# Varying an antibody against a DUF4902 protein

The target is a DUF4902 domain-containing protein from Betaproteobacteria, and the sequence used here may be a single domain of it. The site draws on helices, strands and loops, and mixes hydrophobic side chains with charges of both signs.

Target sequence: MLHLELKENIEATFGAAHDVSVTLCRDAIEVSLPNGVALLVRIAERDEYAMHWRWGEAEMSIDTAPLHRGLGTYPNHLHTPDGRVLADPITEIGAQPWQNVRTLIERLLTQPLLGYESRFVYGTLEASQPQTSACANA

The binder is an antibody Fv with a heavy and a light chain, starting as: VH: EVQLVQSGAEVKKPGSSVKVSCKASGGSLRYSPVSWVRQAPGQGLEWMGGISIILGKANYAQKFQGRVTITADESTSTAYMELSSLRSEDTAVYYCARTDLTTQALDIWGQGTLVTVSS VL: NFMLTQPHSVSESPGKTVTISCTRSSGDIRENGVYWYQQRPGSAPTTVIYRDTERPSGVPDRFSGSIDSSSNSASLTISGLKTEDEADYYCQSYDVFTNGLVFGGGTKLTVL

Computed backbone of the complex, before any changes:
Amino acid sequence: MLHLELKENIEATFGAAHDVSVTLCRDAIEVSLPNGVALLVRIAERDEYAMHWRWGEAEMSIDTAPLHRGLGTYPNHLHTPDGRVLADPITEIGAQPWQNVRTLIERLLTQPLLGYESRFVYGTLEASQPQTSACANA
Amino acid sequence: EVQLVQSGAEVKKPGSSVKVSCKASGGSLRYSPVSWVRQAPGQGLEWMGGISIILGKANYAQKFQGRVTITADESTSTAYMELSSLRSEDTAVYYCARTDLTTQALDIWGQGTLVTVSS
Amino acid sequence: NFMLTQPHSVSESPGKTVTISCTRSSGDIRENGVYWYQQRPGSAPTTVIYRDTERPSGVPDRFSGSIDSSSNSASLTISGLKTEDEADYYCQSYDVFTNGLVFGGGTKLTVL
């Protein structure tokens, strides 16, 4: 239900006008952005979620696992393409799921890695096709 | 080849407003944010704000919040920056610049628009 | 919210090497990419380095960028200096929390 509502909201807000497509999975949604970002969103609760995206060979994620007590946004945190764990600049723990997802999509449309690309080389990364579907039966 | 062409120089009185245009030719700005950056005489570059054309959403540096309005018209590939309540210290060259999606650099700059605020 | 600090001016002779520093005041310099722009008098800036170390097409390989995490700084290095390299140079990074660009104060390079 929640992921279906997210899919409907994404389609209503971004849809064909922004070339954004959404695939509903059992426990997630996959969102394809026109700049080549592939985003996977899993939300169990307002305080329990994971958002993973790939742009070329680079991967980033935001999740709420309570493993990083030293961060100002604890428990939610950001994983950078070079493996660092940083404060979450996007989501607000406990907020409406749609608010967090919309904010992330809007930022990714113009800045796929949020400016976290130090130590990562982006020559012709679009030639390396990411292959991931979390929507397989599991 | 994308070019950004800005409106011409302006002379303004204190307390008035100025609106500078920035028109793209030879390409689309749909997925490329446009920033406005100013440079007072003999000074450095100062980011004022920017706009996402596809979303129609602007964001502003805190220093300019409340005085600057950034808009865009996708159909004409034109961005606009309006600065109100002008003061003598707003005398500067105002640049628009496009963010390249791949490099994330400001890769195309307009020629600059001199705005002079004097009584 | 962070600042980028550059030396006000640097100078060096033709054929020599110069390094321009860009120090980040808070947070890690590696957190966000660093960009470098060259501005000649009366002209708009042009990009010479993007994402810390990368050169745009057409920029000579004597321009290089680097990161030094121990001093929390980025550097632009210009080897084989030429008189046409005389310009102002700006570093720039991105503040993810404000969604805004941050410029360094600029460095005037003089080539004798």

All structures and binding outcomes here come from computation, and none is measured. Residues are numbered sequentially along each chain, not by an antibody convention. Each variant is built on the current lead and compared with it, beginning with the starting design.

## 1. Light position 97

The change is F to L at position 97 in light CDR-L3, where the phenylalanine rests against target P89. The variant is a poorer predicted binder and is set aside.

The leucine cannot be placed reliably, so its contacts are unknown. Aromatic rings often stack well on proline, and a smaller, branched side chain may be unable to match that fit.

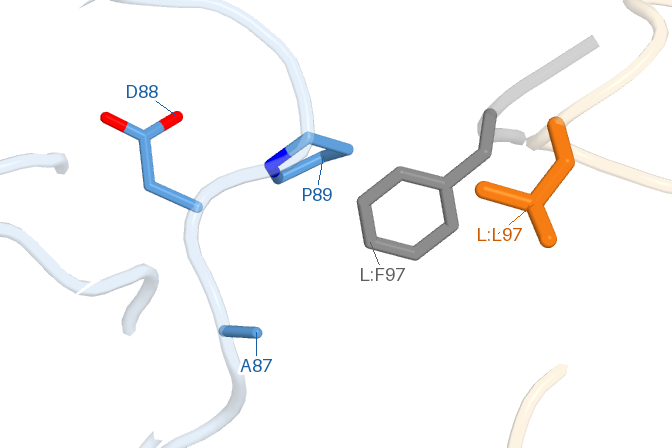
F to L at light position 97, with the old side chain gray, the new one orange, and target A87, D88 and P89 blue. Each close-up shows one of several predicted models, with close polar atoms joined by dashes; the text follows the consensus of the predictions, so the two can differ.

## 2. Light position 33

In light CDR-L1, G33 forms a backbone-to-backbone hydrogen bond with target G115. Changing G to A at position 33 is predicted to be neutral, and the current lead stays as it is.

Alanine keeps the bond and also touches target E117, while light E31 loses its packing with target Y116 and light D52 its packing with target S118. There seems to be room for a methyl group, with gains and losses perhaps cancelling.

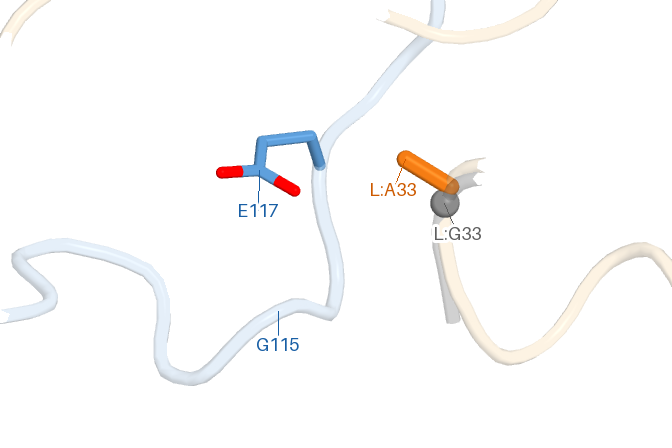
G to A at light position 33, beside target G115 and E117.

## 3. Light position 52

This variant changes D to E at position 52 in light CDR-L2, where the aspartate lies against target S118 and hydrogen-bonds to it. It comes out level in the prediction and is not kept.

The longer glutamate only grazes target E117 and R119, which suggests that the bond to S118 contributes little.

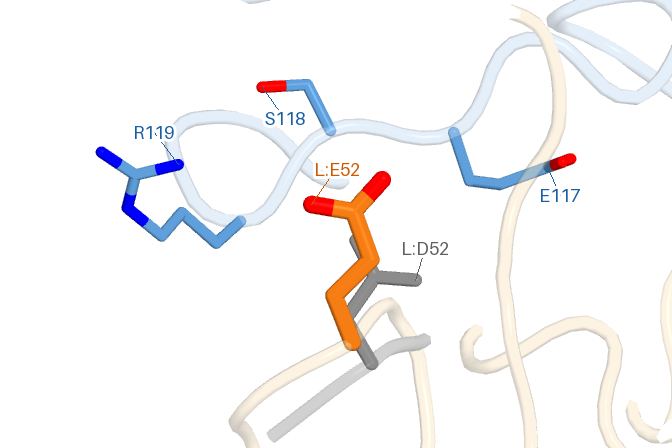
D to E at light position 52, with target E117, S118 and R119.

## 4. Light position 30

Light R30, in CDR-L1, hydrogen-bonds through its backbone to target R84 and holds its positive charge near target R119. The change of R to E at position 30 is predicted to be beneficial, and this variant becomes the current lead.

The backbone bond survives, although light E31 slips away from target Y116. The likely gain is electrostatic: repulsion from R119 disappears, and an acid suits a neighbourhood of arginines.

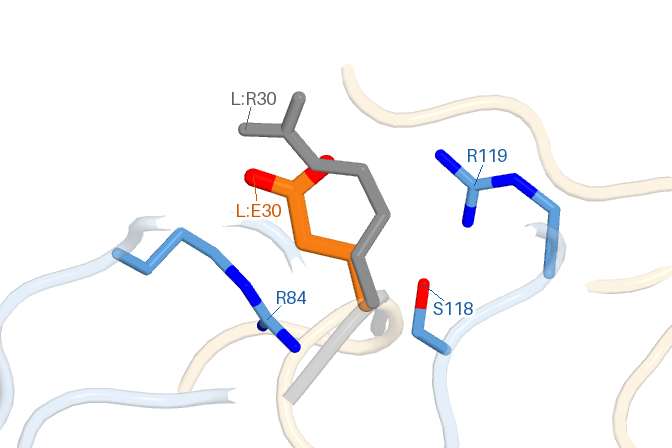
R to E at light position 30, with target R84, S118 and R119.

## 5. Light position 99

The change is N to E at position 99 in light CDR-L3, where the asparagine sits against target R107. It is predicted to be severely damaging, so asparagine stays.

No trustworthy pose emerges, leaving the loss unexplained by contacts. A nearby arginine is evidently no guarantee that an acid will fit.

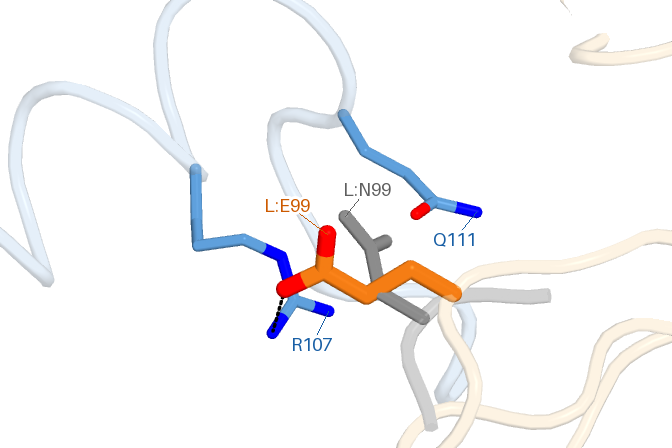
N to E at light position 99, with target R107 and Q111.

## 6. Heavy position 30 and light position 33

Here R to K at position 30 in heavy CDR-H1 joins G to A at position 33 of the light chain. The arginine hydrogen-bonds to the backbone of target A17, and the glycine to that of target G115. The pair comes out ahead in the prediction, and both changes enter the current lead.

Heavy K30 forms a salt bridge with target D19, while light A33 keeps its backbone bond and touches target E117. Elsewhere, new hydrogen bonds link heavy Y31 to the backbone of target H18 and light Y94 to target R107. Since alanine alone is neutral on the starting design, the salt bridge is a plausible contributor, but lysine is never tested by itself.

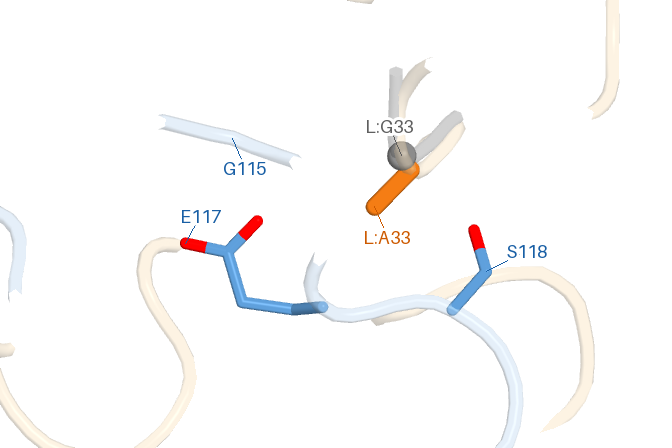
G to A at light position 33, with target G115, E117 and S118.

## 7. Light position 51

Light R51, in CDR-L2, lies along target E117 and Y122. Changing R to S at position 51 is predicted to be harmless, but brings no advantage and is not carried forward.

Serine hydrogen-bonds to the backbone of target E117 and pairs its own backbone with that of target R119. These bonds may offset the loss of both the arginine's packing and a hydrogen bond from heavy Q104 to target T110.

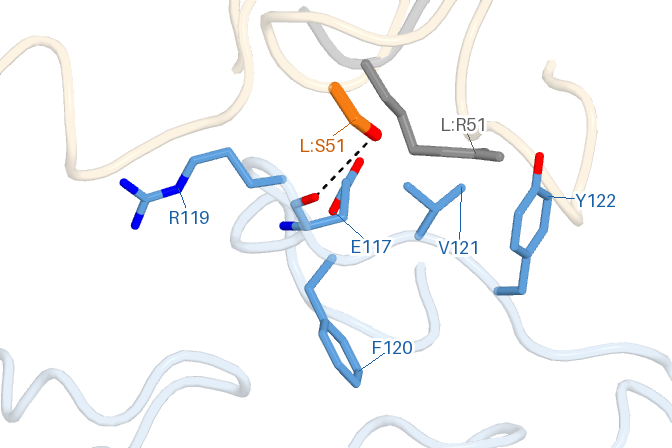
R to S at light position 51, with target E117, R119 and Y122 among the residues drawn.

## 8. Light positions 31 and 33

This variant combines E to R at position 31 with A to S at position 33, both in light CDR-L1. The glutamate touches target L86, and the alanine meets target G115 and E117. The result is a poorer predicted binder, and neither change is kept.

Light R31 leans on target Y116 instead, and light S33 adds a hydrogen bond to target G115 but leaves E117. Heavy-chain contacts also shift, with L101 and Q104 letting go of target T110. A positive charge near target R84 may be unfavorable, though the effects of the two changes cannot be separated.

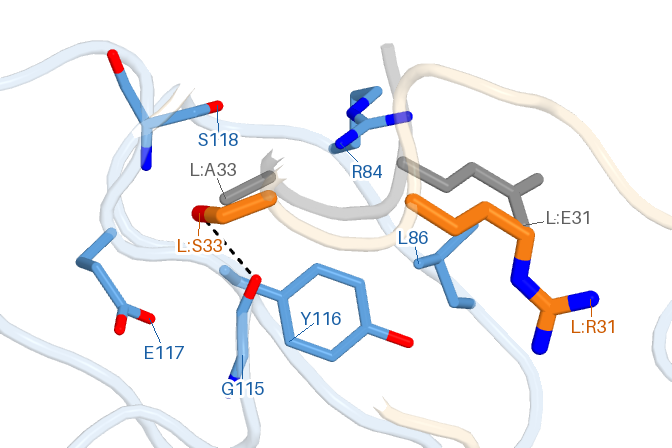
E to R at light position 31 and A to S at light position 33, with target R84, L86 and G115 through S118.

## 9. Light positions 28 and 33

The changes are D to Q at position 28 and A to H at position 33, again in light CDR-L1. The aspartate forms a salt bridge with target R84, while the alanine bonds to target G115 and touches E117. This variant comes out far behind in the prediction and is dropped.

Glutamine finds no lasting partner. Histidine still touches target E117 but lacks the backbone bond to G115. The missing salt bridge, a ring too bulky for close backbone pairing, or both could be responsible.

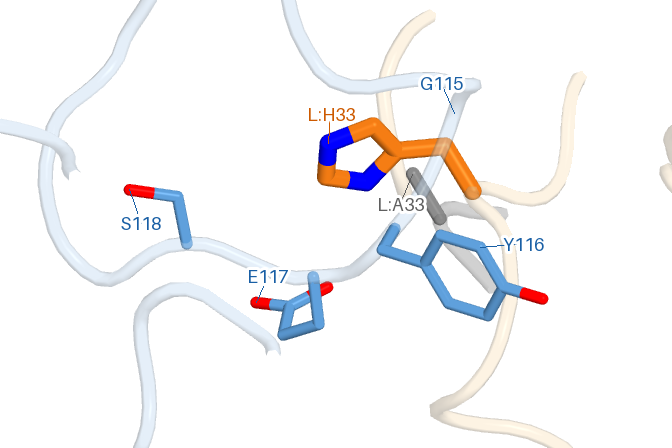
A to H at light position 33, with target G115, Y116, E117 and S118.

## 10. Light position 52

In the current lead, light D52 only brushes target S118 and R119. Changing D to R at position 52 is predicted to be helpful, and the arginine is carried forward.

It settles against target E117. Light R51 trades its contact with E117 for a hydrogen bond to the backbone of target S118, and light E31 gains a backbone pairing with E117. Aspartate and glutamate fare alike at position 52, so a positive charge near the target's glutamate may matter more than length alone, although no salt bridge is modelled.

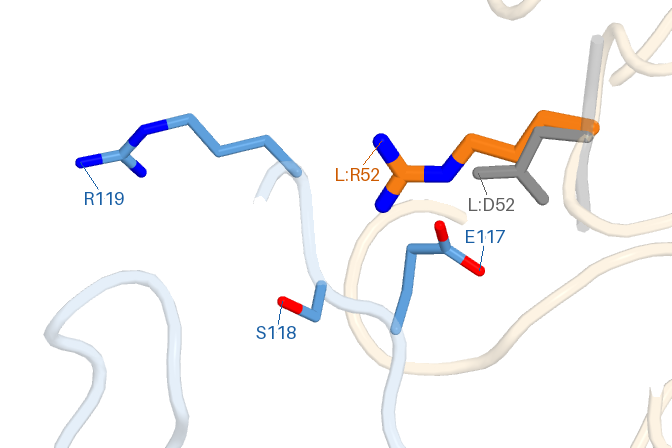
D to R at light position 52, with target E117, S118 and R119.

## 11. Heavy position 101 and light position 96

This variant pairs L to V at position 101 in heavy CDR-H3 with V to L at position 96 in light CDR-L3. Heavy L101 contacts target T110 and L125, and light V96 nestles among target P89, L114 and Y116. Together the changes are predicted to be strongly deleterious, and the current lead stands.

Neither new residue can be positioned with confidence. These hydrophobic contacts may be sensitive to size and branching, but neither change can be singled out.

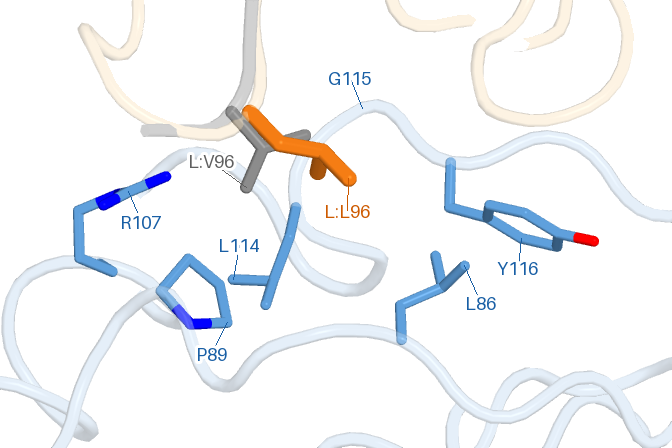
V to L at light position 96, with target residues including P89, L114 and Y116.

## 12. Light positions 52 and 97

The light chain changes from R to S at position 52 and from F to D at position 97. The arginine touches target E117, and the phenylalanine covers target A87, D88 and P89. The variant is a much poorer predicted binder and is discarded.

Serine makes no stable contact, and aspartate scarcely reaches target P89 and R107. Both changes remove side chains favored in single-change comparisons, so each probably contributes.

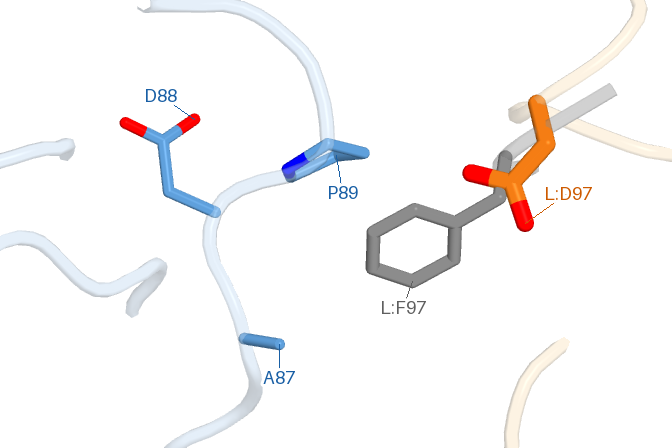
F to D at light position 97, with target A87, D88 and P89.

## 13. Heavy position 33 and light position 31

Here P to I at position 33 in heavy CDR-H1 accompanies E to D at position 31 of the light chain. The proline touches target T110. The glutamate forms a salt bridge with target R84, touches L86 and pairs with the backbone of E117. The combination is predicted to be advantageous and becomes the current lead.

Isoleucine reaches target Q111 as well as T110, while aspartate retains the glutamate's partners. Heavy Y31 gains contact with target L125 and heavy L101 with target P112, though light V96 leaves target L114. Fuller heavy-chain packing may explain the gain, but the shorter acid could also contribute.

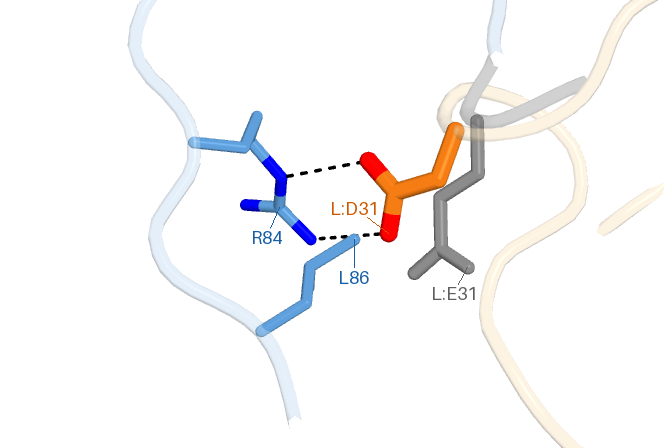
E to D at light position 31, with target R84 and L86.

## 14. Heavy position 55

Heavy L55, in CDR-H2, fits against the target's helical residues F14, E106 and L109. Changing L to E at position 55 is predicted to be very harmful, so leucine remains.

Glutamate loses target F14 and L109 and brings its negative charge close to E106. The salt bridge from heavy K30 to target D19 also disappears. Lost hydrophobic contact and charge repulsion probably act together.

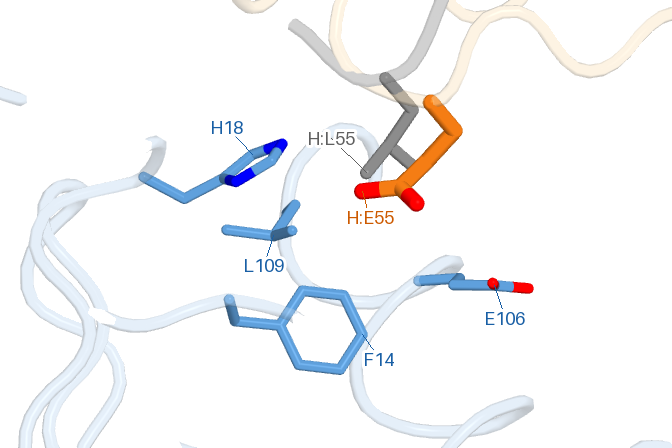
L to E at heavy position 55, with target F14, H18, E106 and L109.

## The resulting design

Variant 13 is the best overall. It is a far better predicted binder than the start, with a confidently modelled interface. Its changes leave K30 and I33 in the heavy chain and E30, D31, A33 and R52 in the light chain.

Final sequence: VH: EVQLVQSGAEVKKPGSSVKVSCKASGGSLKYSIVSWVRQAPGQGLEWMGGISIILGKANYAQKFQGRVTITADESTSTAYMELSSLRSEDTAVYYCARTDLTTQALDIWGQGTLVTVSS VL: NFMLTQPHSVSESPGKTVTISCTRSSGDIEDNAVYWYQQRPGSAPTTVIYRRTERPSGVPDRFSGSIDSSSNSASLTISGLKTEDEADYYCQSYDVFTNGLVFGGGTKLTVL

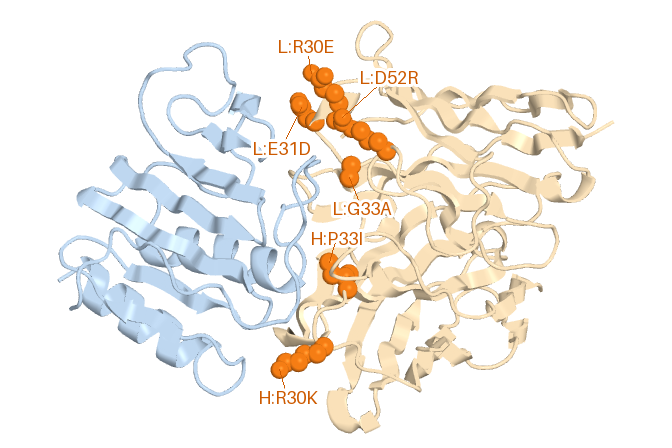
The whole final complex, with the target pale blue, the binder pale orange, and side chains that differ from the start as orange spheres.

## What this target wants from a binder

The predictions favor well-fitted hydrophobic side chains: heavy L55 against target F14 and L109, heavy I33 and L101 around target T110, and light V96 and an aromatic light F97 at target P89.

They also favor locally matched charges. Acids at light positions 28, 30 and 31 form salt bridges with target R84 in the final model. Basic residues face the target's acids, with heavy K30 at D19, heavy K57 at E106 and light R52 at E117. A small residue at light position 33 preserves the backbone pairing with target G115, while light position 51 accepts either arginine or serine.

The predictions argue against glutamate at heavy position 55 or light position 99, arginine at light position 30, and loss of the ring at light position 97. Paired changes also cast doubt on arginine at light position 31, bulk at light position 33, and resizing heavy L101 and light V96.